Side-chain edits in a nanobody designed against YloU

The starting design is a nanobody (VHH) with no reliably predicted position on its target, the alkaline shock family protein YloU from Pseudonocardiaceae. All structures and changes in binding described here come from computation, not measurement.

Target sequence: MTSDLDADLIAAAVRAVPEVSGLDSGRFGDIATYLPGRRVVGVRIRPEEIAIGVISRYPASVAEVASAVRAAIGRGDRPVRVAVMDMVLPATAPAALGRLAVKEEHS

Starting nanobody: QVQLQESGGGLVQPGGSLRLSCAASGFTLDDYIMSWVRQAPGEGREWVSFISASAGYTYYADSVKGRFTIARDNVKNTLYLLMDSLKSDDTAVYYCAKLDLDTGANGPSYWGQGTQVTVSS

This is the structural model for those sequences.
């Protein structure tokens, strides 16, 4: 009943994290909350875990992004899995950086 | 036990101001996303504003941006909604809500009784 609002609030809080460029539904589109007539990309709430899919912002590490996301969404008794699907590079980023592989962090 | 008690609503003229309060007990406010949600007659619930947990980022629905301010006083364990430039469209019952990420029997949000805001000339 209130899960629609919860997913929207979580997504907005994650979107505001400076280390996050955007939300992402994962490789198979499965990190999402499905609602009447729409879906919330990048937030999946289940009894065993909360999954958050993001695109990071250079130069944040996967661990830094996961820590910042957890701090924004707050306390809970479930593990929060943060999947970093890609990284946005600035125009002058070092040439040695390429696309990040899909990575997951568990809390 | 978790309790939320809203107050500060009332009847105001368009362009007026109100401050809503939400006194919280049983938990520490900045451990959770806290929000204001409103429900106008015959409509579903609409989120108005929220403040993220310890990071303190604030968000506003487009309909209230620039007019409403959410604030948190961790000493008093009280959430506020400062409402300026009120319009008739703001008429609703306003609820304070705690986003709870636990798997407990209570759903992800806990609601107070609400406080009525009525904007009419």
């Amino acid at each position: 009943m209130t899960s629609d609002l919860d997913a929207d609030l979580i997504a907005a809080a994650v979107r505001a994290v400076p280390e996050v460029s955007g939300l992402d539904s994962g490789r198979f589109g499965d990190i999402a909350t499905y609602l009447p007539g729409r879906r919330v990309v990048g937030v999946r709430i289940r009894p065993e875990e909360i999954a958050i899919g993001v695109i990071s912002r250079y130069p944040a590490s996967v661990a830094e992004v996961a820590s910042a996301v957890r701090a924004a969404i707050g306390r809970g008794d479930r593990p929060v899995r943060v999947a970093v699907m890609d990284m946005v590079l600035p125009a002058t980023a070092p040439a040695a950086l390429g696309r990040l592989a899909v990575k997951e962090e568990h809390s | 036990q978790v309790q939320l008690q809203e107050s500060g609503g009332g009847l105001v003229q368009p362009g007026g101001s109100l401050r809503l309060s939400c006194a919280a007990s049983g938990f520490t406010l900045d451990d959770y996303i806290m929000s204001w949600v409103r429900q106008a007659p015959g409509e579903g619930r609409e989120w108005v504003s929220f403040i993220s947990a310890s990071a303190g980022y604030t968000y506003y629905a487009d309909s209230v941006k620039g007019r409403f301010t959410i604030a948190r006083d961790n000493v008093k364990n009280t959430l506020y909604l400062l409402m300026d430039s009120l319009k008739s469209d703001d008429t609703a019952v306003y609820y304070c809500a705690k986003l709870d990420l636990d798997t407990g029997a209570n759903g992800p949000s806990y609601w107070g009784q609400g406080t009525q805001v009525t904007v009419s000339s």

Residues are numbered sequentially along each chain, not by an antibody scheme. Every edit is in the nanobody, whose binding loops are CDR1, CDR2 and CDR3. The starting design is the first running best.

What follows from D102Y/S109Q, which enlarges two CDR3 residues that have no established contacts? The pair is computed to be unfavorable and is dropped. The nanobody still has no dependable placement, so contacts cannot explain the result.

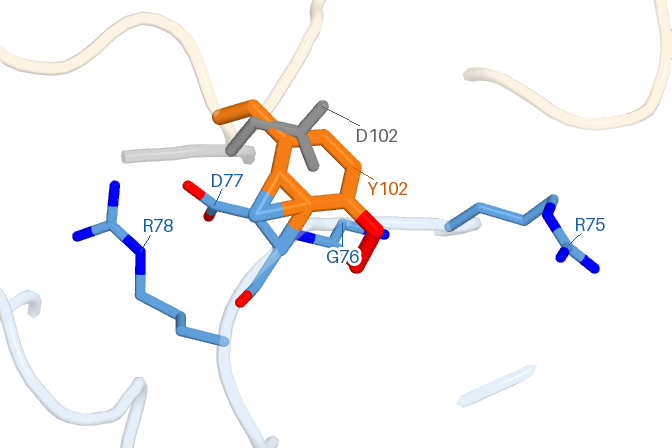
D102Y is shown with target R75, G76, D77 and R78, with the old side chain gray, the new one orange and the target's residues blue. The close-ups each come from a single predicted structure, whose polar contacts are dashed; some don't hold up in repeat predictions, and the text doesn't count them.

How does L99H/D102G fare, making one CDR3 side chain more polar and removing another, neither with a known partner? Predicted binding is about the same, and the start remains the running best. Where the loop sits is still uncertain.

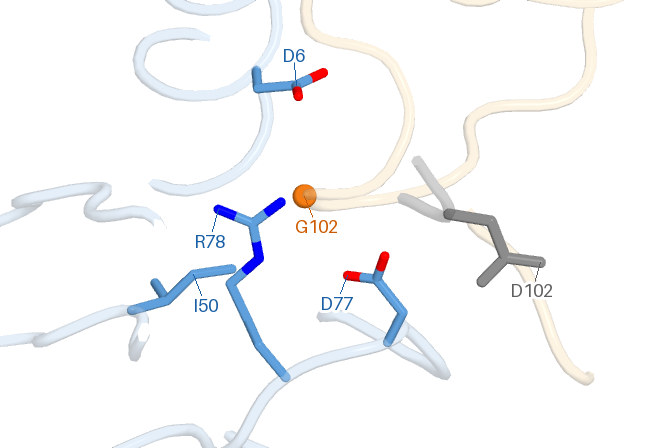
D102G appears with target D6, I50, D77 and R78, the old binder laid onto the new pose.

Does it matter if D31N/D102T removes two negative charges, in CDR1 and CDR3, whose contacts are undefined? The edits are expected to make little difference and are not kept. Neutralizing these positions is not enough to settle the nanobody on a site.

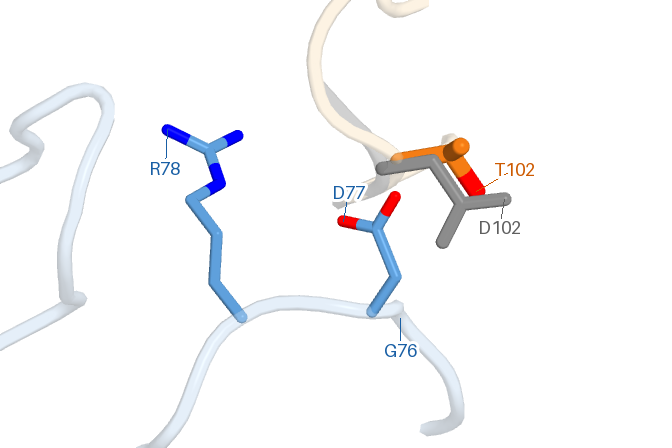
D102T is shown beside target G76, D77 and R78.

What about S35K/A53V, which replaces small residues of unknown contacts with a lysine in CDR1 and a valine in CDR2? This design is predicted to destabilize the complex and is set aside. Added bulk may be the problem, but there is no trustworthy structure to confirm it.

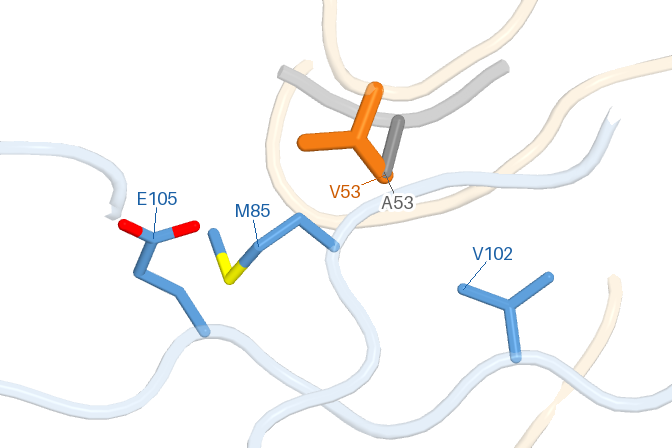
A53V appears with target M85, V102 and E105, the old binder laid onto the new pose.

How does a larger ring do in Y32W, at a CDR1 tyrosine with no assigned partner? Tryptophan is expected to hurt, so tyrosine stays. The loss belongs to this one edit, although the uncertain placement leaves its cause open.

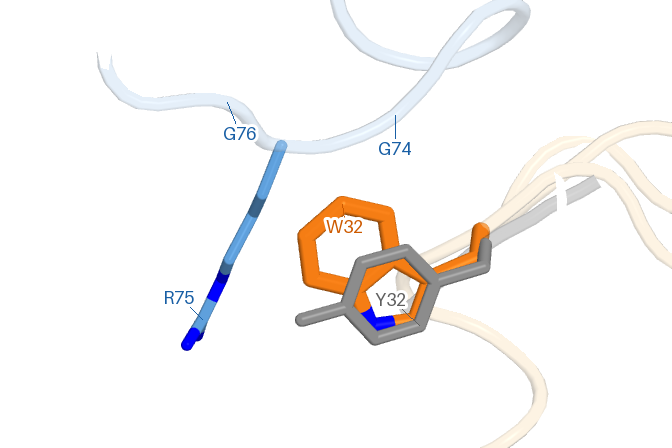
Y32W is shown with target G74, R75 and G76.

What happens when F50Y/S54A adds one hydroxyl to CDR2 and removes another, at residues with no defined contacts? The combination is computed to be unfavorable and is discarded. The binding site remains unresolved, and neither edit can be blamed alone.

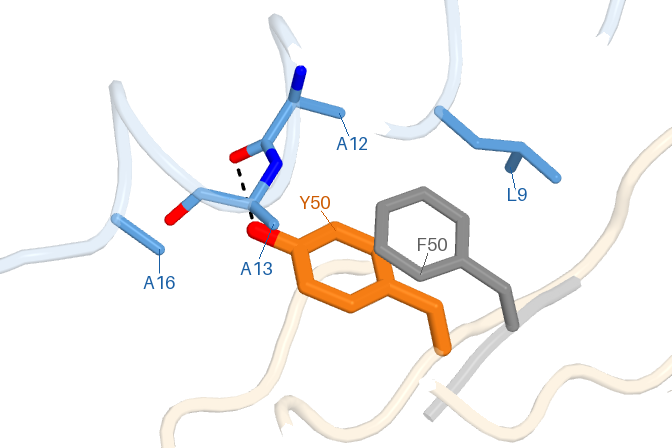
F50Y is shown with target L9, A12, A13 and A16.

What is the effect of Y32V/A53G, which shrinks a CDR1 and a CDR2 residue, both without known partners? Together the edits are predicted to destabilize the complex, so the start is retained. No reliable interface emerges to show why.

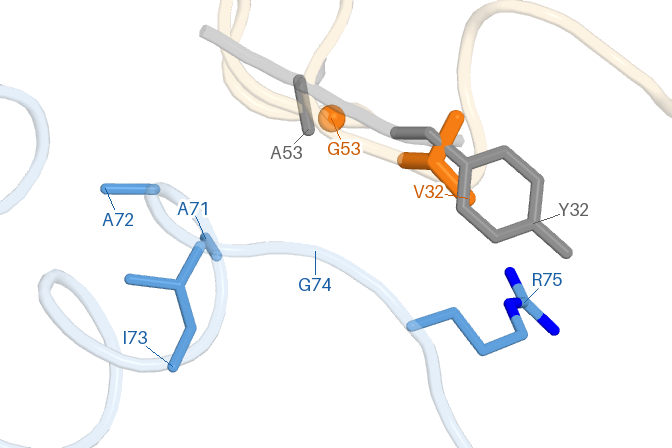
A53G and Y32V appear with target A71, A72, I73, G74 and R75.

And F50M, which trades a rigid CDR2 ring with no established contacts for a flexible chain? This edit is computed to be strongly favorable and becomes the running best. The nanobody now has a defined position, with M50 resting against L9, A12 and A13 on a target helix. Methionine probably molds to this nonpolar patch more easily than an aromatic ring does.

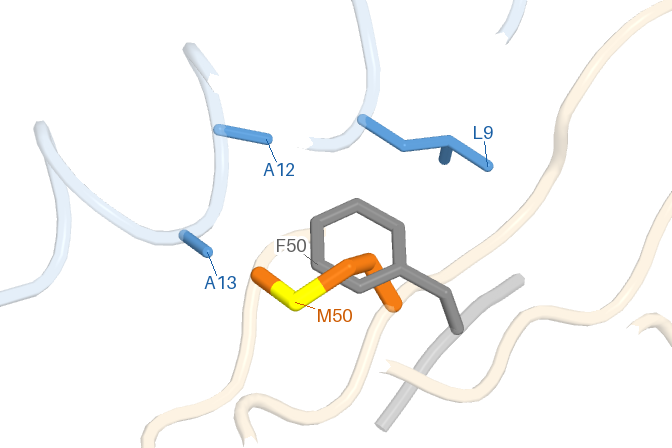
F50M is shown with target L9, A12 and A13.

How does D31Q/P108G compare, given that D31 in CDR1 forms a salt bridge with target R75 and P108 in CDR3 touches target T2 and D6? The pair is expected to help and is carried forward. Q31 keeps a backbone hydrogen bond to target R75 and replaces the salt bridge with another hydrogen bond, while G108 makes no lasting contact. Glycine may let CDR3 relax, but the contacts do not explain the gain.

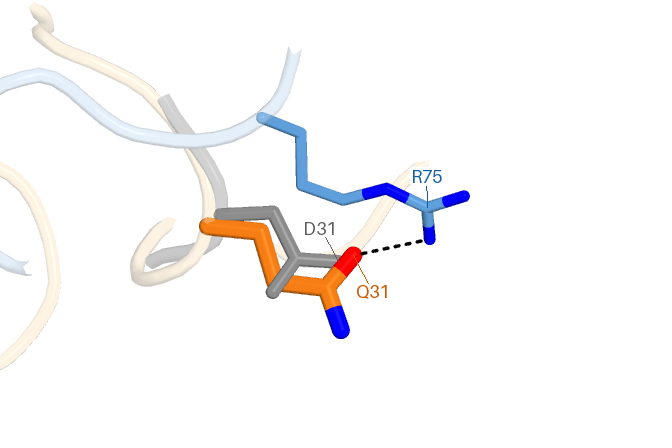
D31Q is shown beside target R75.

What comes of Q31D/T103S, where Q31 hydrogen-bonds to target R75 and T103 in CDR3 meets target P47, D77 and R78? It is predicted to stabilize the complex and becomes the running best. D31 regains its salt bridge. S103 keeps the hydrogen bonds to target D77 and contact with R78 but leaves P47, and nanobody S35 eases away from target L9. Either the charge pair or the slimmer side chain could be responsible.

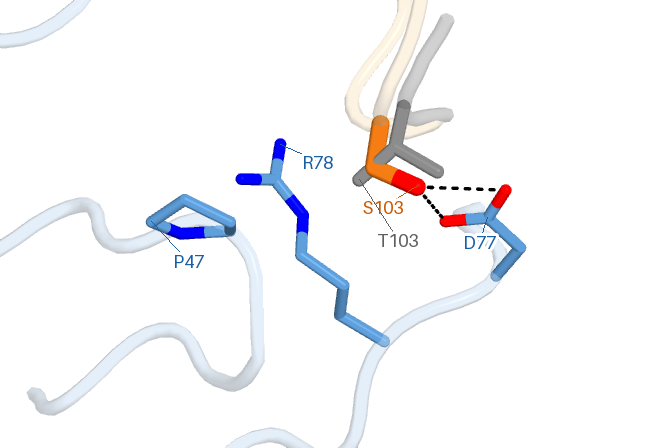
T103S is shown with target P47, D77 and R78.

Y32 lies against target R75, and A53 touches target A72 and pairs with its backbone, so what does Y32H/A53L do? It is expected to hurt badly and is rejected. The nanobody loses its defined position. Leucine may crowd the close backbone approach, or histidine may cover the arginine less well.

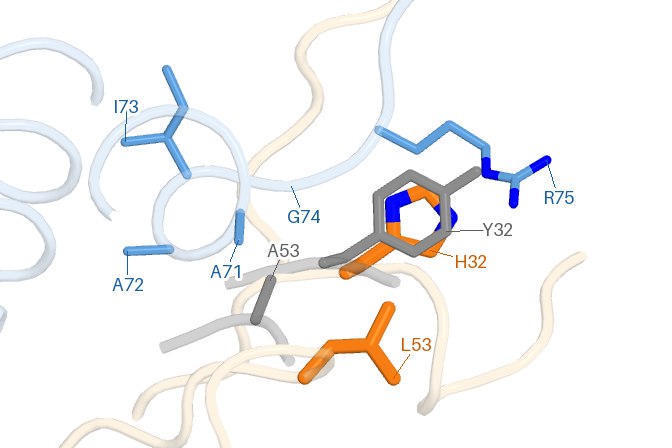
A53L and Y32H appear with target A71, A72, I73, G74 and R75.

What does D100S change, at a CDR3 aspartate with no consistent target contact? Computed binding stays about level, and the running best keeps D100. S100 only grazes target R75, while nanobody L101 and D102 gain hydrogen bonds involving backbone to target R75 and R78, respectively. These extra bonds apparently bring no net benefit.

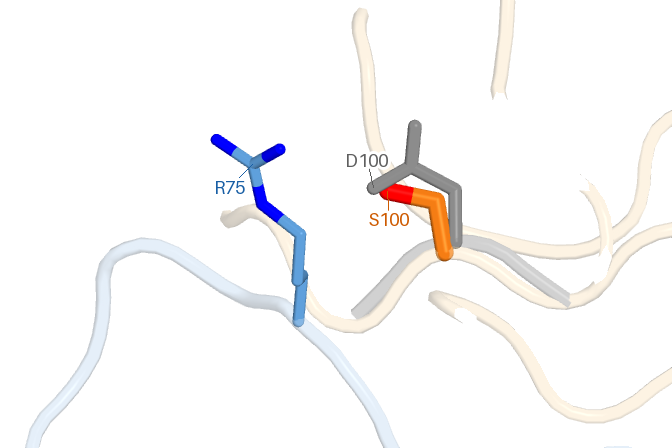
D100S is shown beside target R75.

How does CDR3 respond to D100W/S103Y, when D100 has no steady partner and S103 hydrogen-bonds to target D77 and touches R78? The design is computed to be highly unfavorable and is dropped. Its placement becomes uncertain. Two large rings may not fit beside this target loop, and the serine's hydrogen bonding may be missed.

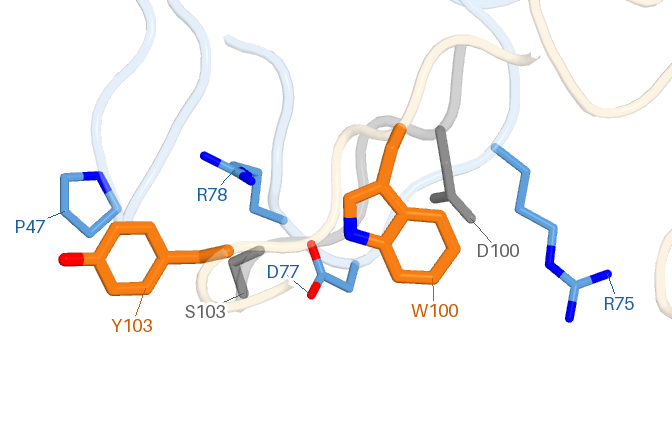
S103Y and D100W appear with target P47, R75, D77 and R78.

What happens with S35I, at a CDR1 serine that only brushes target L9? It is predicted to destabilize the complex greatly, so serine stays. I35 does reach target L9, and nanobody S54 gains a backbone hydrogen bond with target A71. However, nanobody I33 and W47 lose target L9, and W47 also loses A12. The larger side chain seems to displace more valuable contacts.

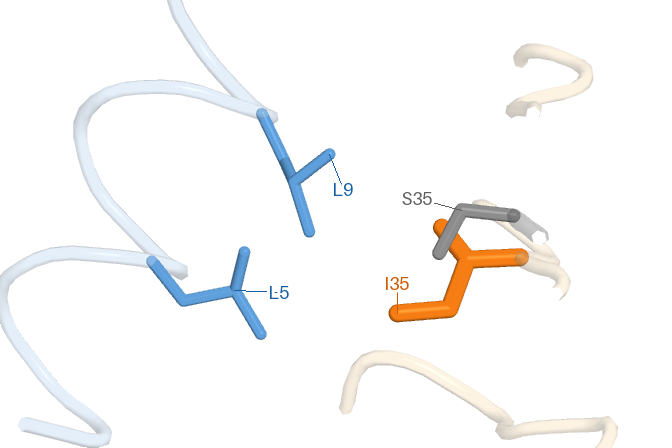
S35I is shown with target L5 and L9.

I33 in CDR1 sits among target L9, I10, A13 and I73, so how does I33F fare? It is expected to hurt severely and is not kept. The nanobody shifts, F33 meets target M87 and L89 instead, and the contacts of nanobody D31 and Y32 with target R75 and of W47 with target L9 are disrupted. The ring is probably the wrong size and shape for the space isoleucine fills.

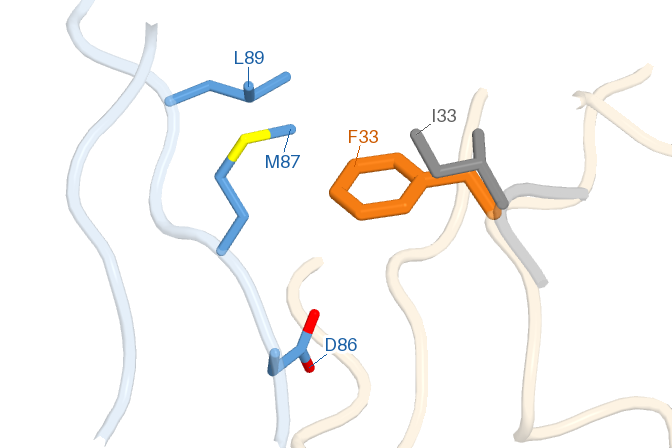
I33F appears with target D86, M87 and L89, the old binder laid onto the new pose.

What of Y32W/Y57V, with Y32 against target R75 and Y57 in CDR2 covering target A16, V17 and P18? The pair is computed to be very unfavorable and is discarded. No dependable placement remains. Valine may be too short to cover that patch, and Y32W alone ranks below the start, so both could contribute.

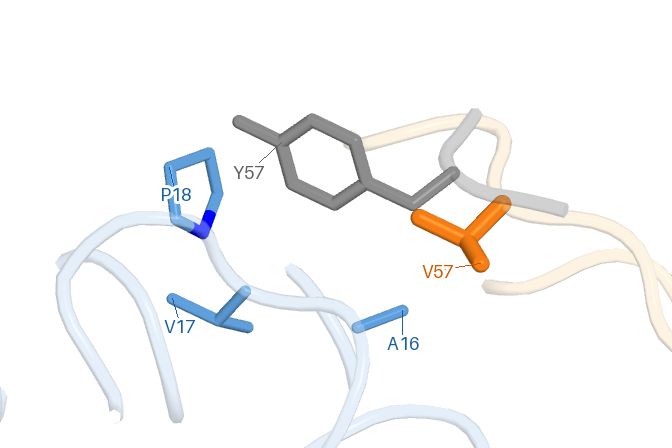
Y57V is shown with target A16, V17 and P18.

What does D102Y do alone, given that D102 hydrogen-bonds to the backbone of target D77 while lying near its negative charge? It is predicted to destabilize the complex, and aspartate stays. Y102 spreads over target R75, G76 and D77 without that bond. Nanobody S35 and Y59 gain contacts with target L9 and R15, respectively, but L99 loses target L9. The lost interactions may outweigh any relief from charge repulsion.

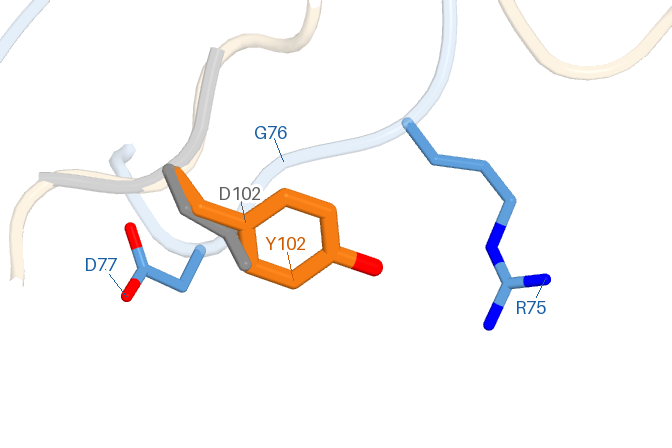
D102Y is shown with target R75, G76 and D77.

How do two arginines do in S35R/D102R, replacing a light touch on target L9 and the hydrogen bond to target D77? They are expected to hurt greatly and are rejected. R35 contacts target L9, but R102 only skims target D77 and R78. The nanobody shifts, its D31 and Y32 turning from target R75 toward G76 and its I33 losing target L9. Crowding at position 35 is plausible, as with isoleucine, though the edits are not separated.

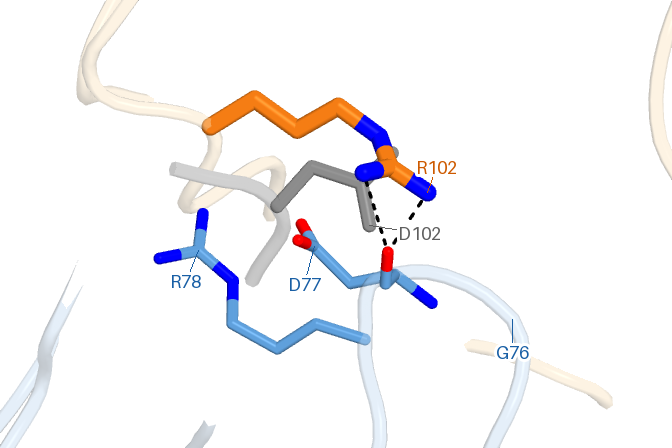
D102R appears with target G76, D77 and R78, the old binder laid onto the new pose.

The best design overall carries F50M/T103S/P108G, with position 31 back at aspartate. It has a confidently modelled interface and is predicted to bind far better than the start.

Its sequence: QVQLQESGGGLVQPGGSLRLSCAASGFTLDDYIMSWVRQAPGEGREWVSMISASAGYTYYADSVKGRFTIARDNVKNTLYLLMDSLKSDDTAVYYCAKLDLDSGANGGSYWGQGTQVTVSS

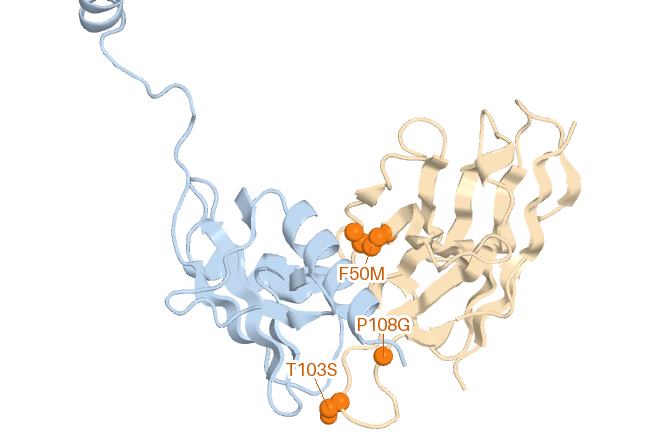
The whole final complex shows the target in pale blue and the binder in pale orange, with side chains that differ from the start as orange spheres.

The predictions favor a binder that covers the target's nonpolar helical face with well-fitted side chains. Flexible M50 and branched I33 share target L9 and A13, supported by framework W47 and by L99 and L101 in CDR3, while aromatic Y57 covers target A16 to P18. Along the target stretch from A71 to R78, they favor close polar contacts. Small A53 and S54 bond to the target backbone, acidic D31 and aromatic Y32 hold target R75, and D102 and S103 hydrogen-bond to target D77. The support for S103 and G108 comes only from paired edits.

Above all, the predictions favor avoiding extra bulk: larger residues at nanobody position 35, phenylalanine at 33 or 50, tryptophan at 32 and tyrosine at 102. A side chain that makes a new contact can still lower predicted binding if it pushes its neighbors off the target.